# Tuning a helical minibinder against a minor tail protein

An arginine projects from a β-sheet of the target, a minor tail protein, with aromatic and acidic side chains nearby. A 69-residue minibinder lays two helices across this surface. All structures and binding effects here are computed, and experiments might show otherwise.

Target sequence: MQYELSLAARKFVNDLLVNEFPVRYPVAWENAAFTPPADGSIWLKYDYTEADTVTYGLSRKCKYYVGMVQISVFFSPGTGIDRPRQIANKLAESIIDGTMLDSGTIYESGFVNPVIKSKSGWFIPVRFYVRLD

Starting binder: SKADVAIVKAMLQINYKMMIKEVREELADGGDPDAIAAIKRSYRREKRRLQRILARVEREAAAEEAANN

Substitutions are always in the binder, and the residues they contact are the target's.

## Variant 1

Met11 to Lys changes a residue resting on target Tyr107 and Tyr129; Ser42 to Met replaces a hydrogen-bond partner of Asn113. The variant is predicted to associate more readily than the start and becomes the current lead. Lys11 keeps both tyrosines and adds a salt bridge to Glu108, while Met42 covers Asn113, Ile116 and Pro125. Either could supply the gain.

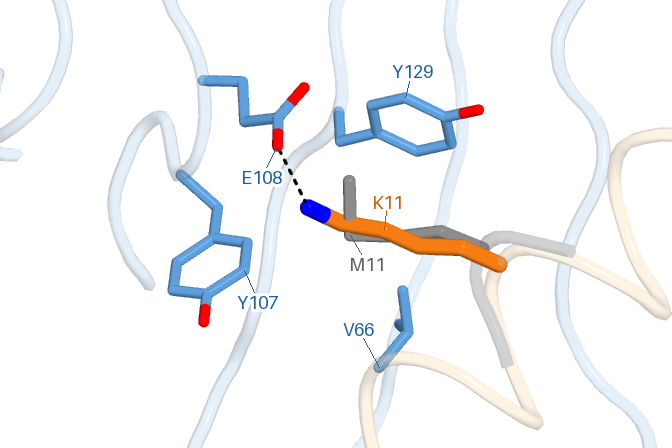
Met11 to Lys beside target Tyr107, Glu108 and Tyr129, with the old side chain gray, the new orange and target residues blue. Dashes in these pictures mark polar contacts in a single prediction; the text counts only contacts that most of the models share.

## Variant 2

Ile14 to Phe, Ile39 to Val, Tyr43 to Gln and Arg49 to His alter contacts with the strands around Thr49 and Met68, with Ile116, with Gln70 and Arg127, and with Glu108, respectively. Predicted affinity falls sharply. Gln43 and His49 disengage, and Phe14, now reaching Tyr129, may be too bulky.

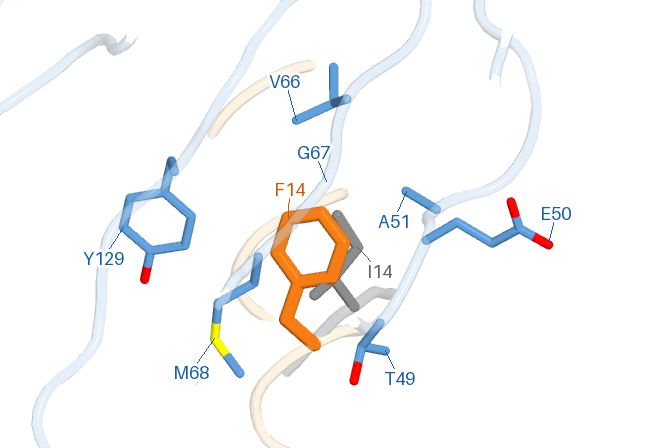
Ile14 to Phe among target Thr49, Val66, Met68 and Tyr129.

## Variant 3

Ala35 to Glu and Glu46 to His replace a contact with Ser118 and a hydrogen bond to Tyr129. The modelled complex appears less stable than the current lead's. Neither new side chain settles on the target and the binder shifts, perhaps for want of those contacts.

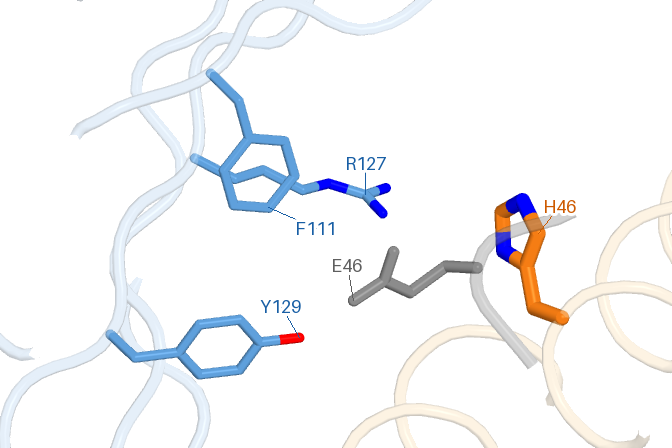
Glu46 to His near target Phe111, Arg127 and Tyr129.

## Variant 4

Asn15 to Lys, Lys17 to Ala, Ile39 to Lys and Glu46 to Gln change partners of Arg127, Asp52, Ile116 and Tyr129, respectively. They leave a much weaker predicted binder. The pose moves, the Asp52 salt bridge disappears, positions 39 and 46 detach, and Lys15 probably repels Arg127.

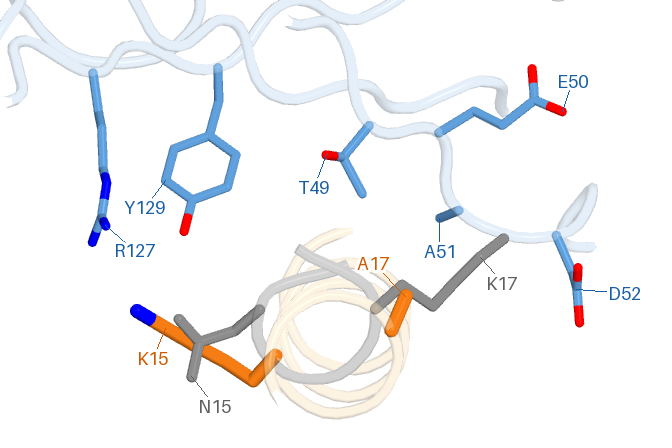
Lys17 to Ala and Asn15 to Lys near target Glu50, Asp52 and Arg127.

## Variant 5

Met18 to Gln alters a side chain lying against Asp47, Tyr48, Thr49 and Met68. Computed engagement intensifies, and Gln18 is carried forward. It retains Met68 and hydrogen-bonds to Thr49, suggesting that an amide suits this partly polar patch.

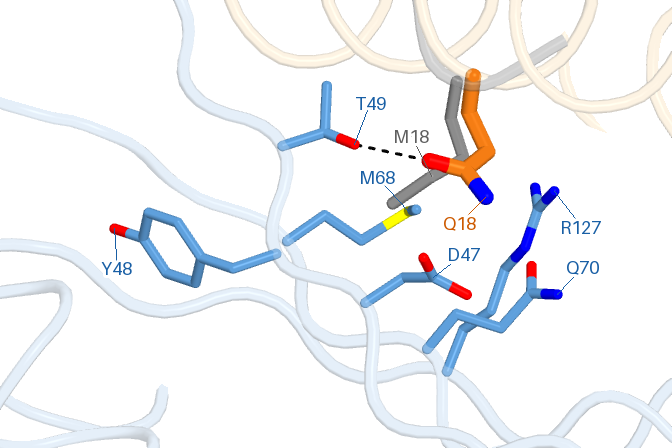
Met18 to Gln beside target Asp47, Thr49 and Met68.

## Variant 6

Ala3 to Leu changes a contact with Tyr56, while Lys11 to His, Lys17 to Leu and Glu25 to Leu replace salt-bridge partners of Glu108, Asp52 and Lys45. The predicted grip loosens greatly. No reliable binding geometry emerges, so blaming the three missing charge pairs is only an inference.

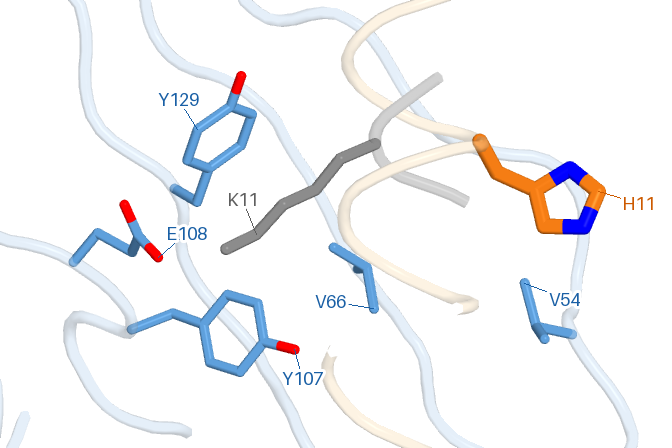
Lys11 to His near target Tyr107, Glu108 and Tyr129.

## Variant 7

Gln18 to Tyr, Glu25 to Thr, Glu46 to Phe and Arg49 to Val replace polar partners of Thr49, Lys45, Tyr129 and Glu108. The variant is expected to associate far less readily. Tyr18 hydrogen-bonds to Gln70 and Phe46 meets Phe111, apparently too little to offset two lost salt bridges.

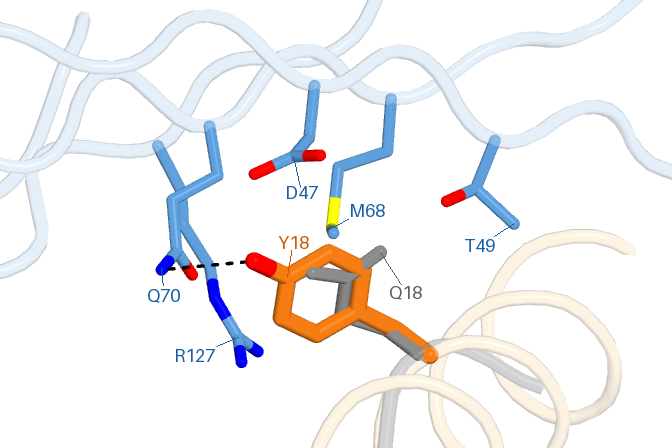
Gln18 to Tyr among target Asp47, Met68, Gln70 and Arg127.

## Variant 8

Glu26 to Trp replaces a hydrogen-bond partner of Ser118, and Ile39 to Leu reshapes a contact with Ile116. Modelled affinity decreases. Both new residues reach Phe123, but the hydrogen bond goes, as does the salt bridge from binder Glu22 to Arg127. These losses may outweigh the added packing.

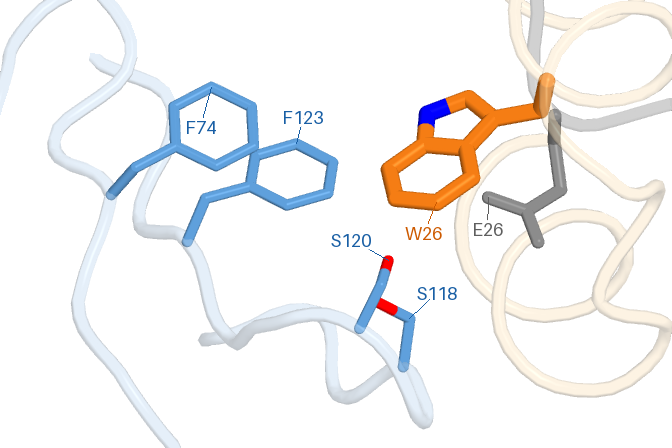
Glu26 to Trp beside target Ser118 and Phe123.

## Variant 9

Ala10 to Tyr, Lys17 to Trp, Ile39 to Phe and Met42 to Tyr put rings at positions touching Val66, Asp52, Ile116 and Pro125, respectively. The computed complex appears far less stable. The rings find additional neighbours, yet Trp17 gives up Asp52 and the Glu50 backbone for Tyr56. Lost polar anchoring and crowding are both plausible causes.

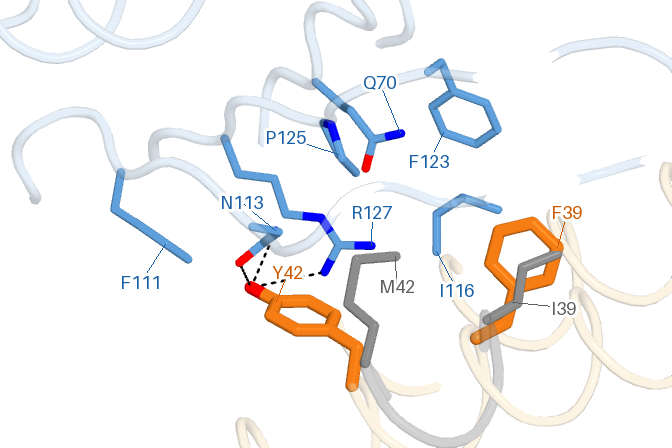
Met42 to Tyr and Ile39 to Phe near target Asn113, Ile116 and Phe123.

## Variant 10

Glu22 to Met replaces a residue that hydrogen-bonds to Gln70 and pairs with Arg127. It yields a stronger predicted binder, now the current lead. Met22 lies against Gln70 and Phe123, and binder Gln18 takes over hydrogen bonding to Gln70. A flexible nonpolar chain may be easier to bury here than a carboxylate.

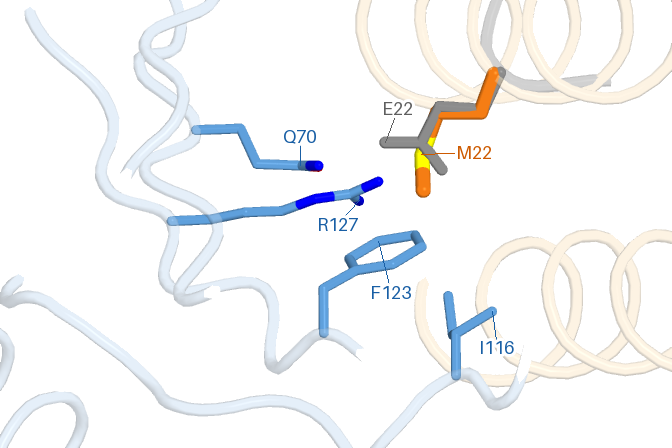
Glu22 to Met beside target Gln70, Phe123 and Arg127.

## Variant 11

Lys11 to Met reverts a residue touching Tyr107, Glu108 and Tyr129. Predicted engagement persists about unchanged, and Lys11 stays. Methionine keeps both tyrosine contacts without the salt bridge, suggesting that packing matters most here and that Met42 may have driven the gain in variant 1.

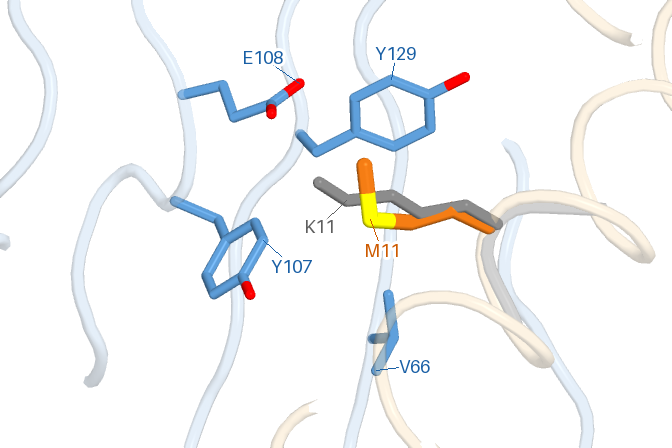
Lys11 to Met beside target Tyr107, Glu108 and Tyr129.

## Variant 12

Ile7 to Leu, Met22 to Trp, Arg45 to Val and Glu46 to Phe change residues whose contacts include Tyr64, Phe123, Pro114 and Tyr129, respectively. The modelled grip loosens markedly. Leu7 loses Tyr64 and Arg131, Val45 detaches, and Phe46 cannot hydrogen-bond to Tyr129. Trp22 reaches Pro125 but may disturb binder Gln18, whose bond to Gln70 disappears.

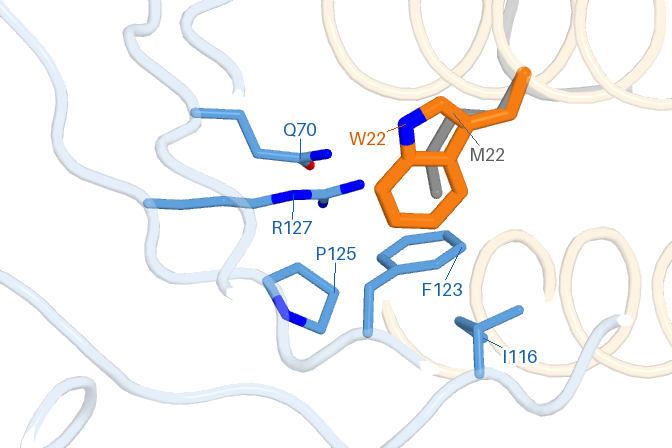
Met22 to Trp among target Gln70, Phe123 and Pro125.

## Variant 13

Ala3 to Ile, Lys11 to Ile, Ala35 to Met and Met42 to Ser alter neighbours of Tyr56, Glu108, Ser118 and Pro125, respectively. The variant is predicted to associate much less readily. Ser42 hydrogen-bonds to Arg127 but leaves Asn113 and Pro125, and binder Gln13 loses contacts with Asp52. Both may count for more than the new packing of Met35 against Phe123.

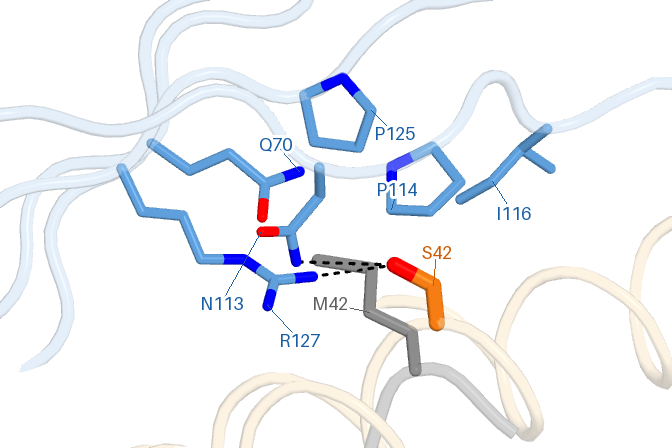
Met42 to Ser near target Asn113, Ile116, Pro125 and Arg127.

## Variant 14

Asp29 to Asn neutralizes a residue resting against Ser120. Computed affinity is essentially unaltered, and Asp29 remains. Asn29 only grazes Ser120, so this contact and its charge seem to contribute little.

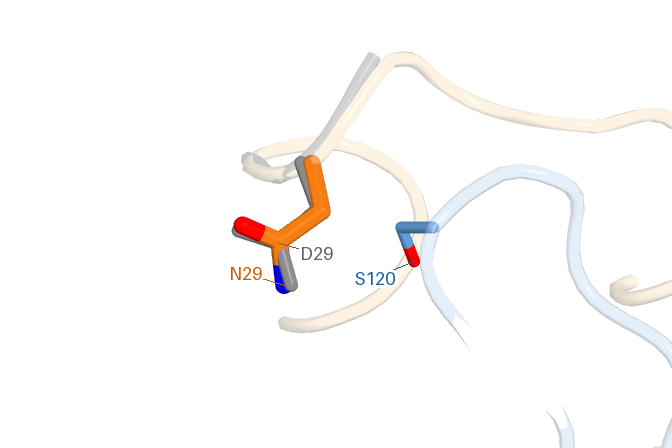
Asp29 to Asn beside target Ser120.

## Variant 15

Asp29 to Val and Glu46 to His change the partners of Ser120 and Tyr129. The modelled complex appears about as stable as that of the current lead, which is retained. Val29 touches Lys119 and Ser120, while His46 meets Phe111 and hydrogen-bonds to Asn113, possibly compensating for the Tyr129 bond. Histidine here therefore need not explain variant 3.

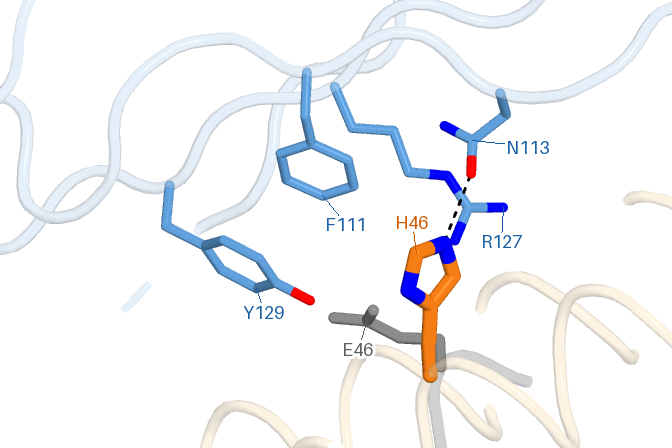
Glu46 to His among target Phe111, Asn113 and Tyr129.

## Variant 16

Ala6 to Ile enlarges a residue that skims Tyr64, and Lys11 to Met changes a partner of Glu108. Tyr43 to Arg and Ile53 to Lys alter positions without lasting target contacts. Together they give a stronger predicted binder, and all four are carried forward. Ile6 nestles against Tyr56 and Tyr64, while Lys53 touches Tyr107 and pairs with Glu108. These two are plausible contributors, since Arg43 stays unengaged and Met11 alone is neutral, but neither is tested separately.

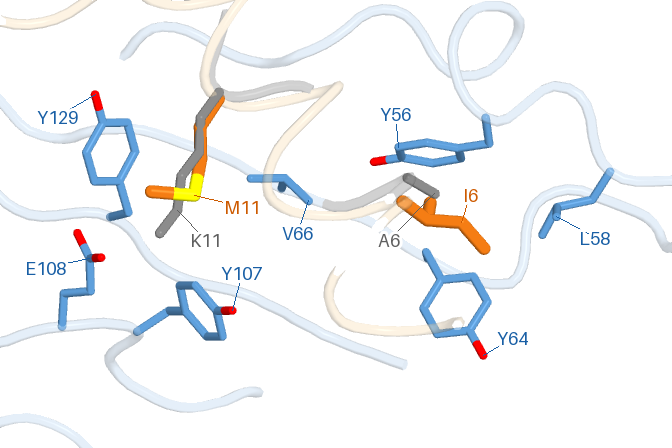
Lys11 to Met and Ala6 to Ile near target Tyr56, Tyr64, Tyr107 and Tyr129.

## Variant 17

Ala3 to Arg, Met22 to Ser, Met42 to Thr and Glu46 to Phe change residues touching Tyr64, Phe123, Pro125 and Tyr129, respectively. Predicted engagement wanes steeply. Arg3 hydrogen-bonds to Tyr64, but Ser22 detaches, Thr42 keeps only Asn113, and Phe46 lacks the Tyr129 bond. The shorter side chains probably leave the sheet poorly covered.

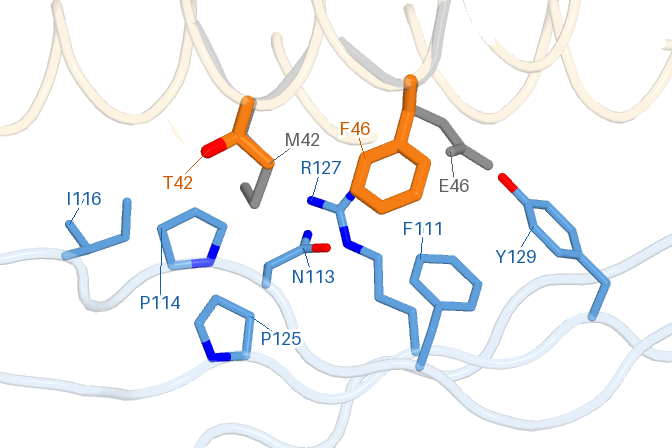
Met42 to Thr and Glu46 to Phe near target Phe111, Asn113, Pro125 and Tyr129.

## The resulting design

Variant 16 is the best overall, with predicted binding far better than the start. It carries Ala6 to Ile, Met18 to Gln, Glu22 to Met, Ser42 to Met, Tyr43 to Arg and Ile53 to Lys.

Final binder: SKADVIIVKAMLQINYKQMIKMVREELADGGDPDAIAAIKRMRRREKRRLQRKLARVEREAAAEEAANN

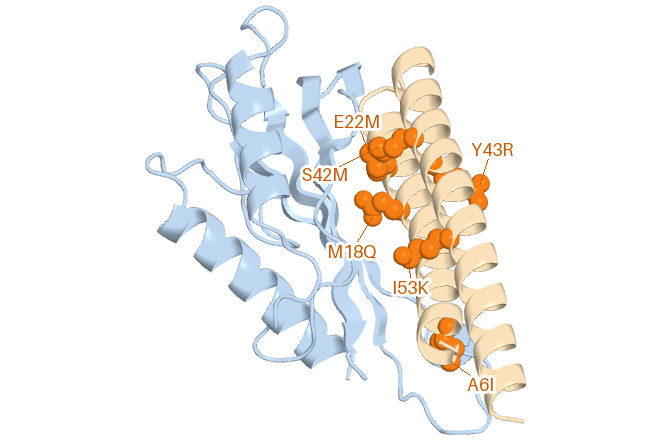
The final complex, with the target pale blue, the binder pale orange and side chains that differ from the start as orange spheres.

## What this target wants

The predictions favor aliphatic side chains along the binder's first helix: Ile6, Ile7 and Met11 against the target's tyrosines, and Ile14 across its strands. Lysine serves equally at position 11. Flexible methionines suit binder positions 22 and 42, against target Phe123 and Pro125, and an amide at 18 links target Thr49 and Gln70. Gln18 and Met22 have the clearest support, from single substitutions.

Around this core, favored designs pair binder Lys17 with target Asp52, binder Glu25 with target Lys45, and binder Arg49 and Lys53 with target Glu108. Binder position 29 is tolerant, and 46 can take glutamate or, in one setting, histidine. The predictions disfavor removing several salt bridges together, shortening the two central methionines, or loading the interface with aromatic rings, although these warnings all rest on combined substitutions.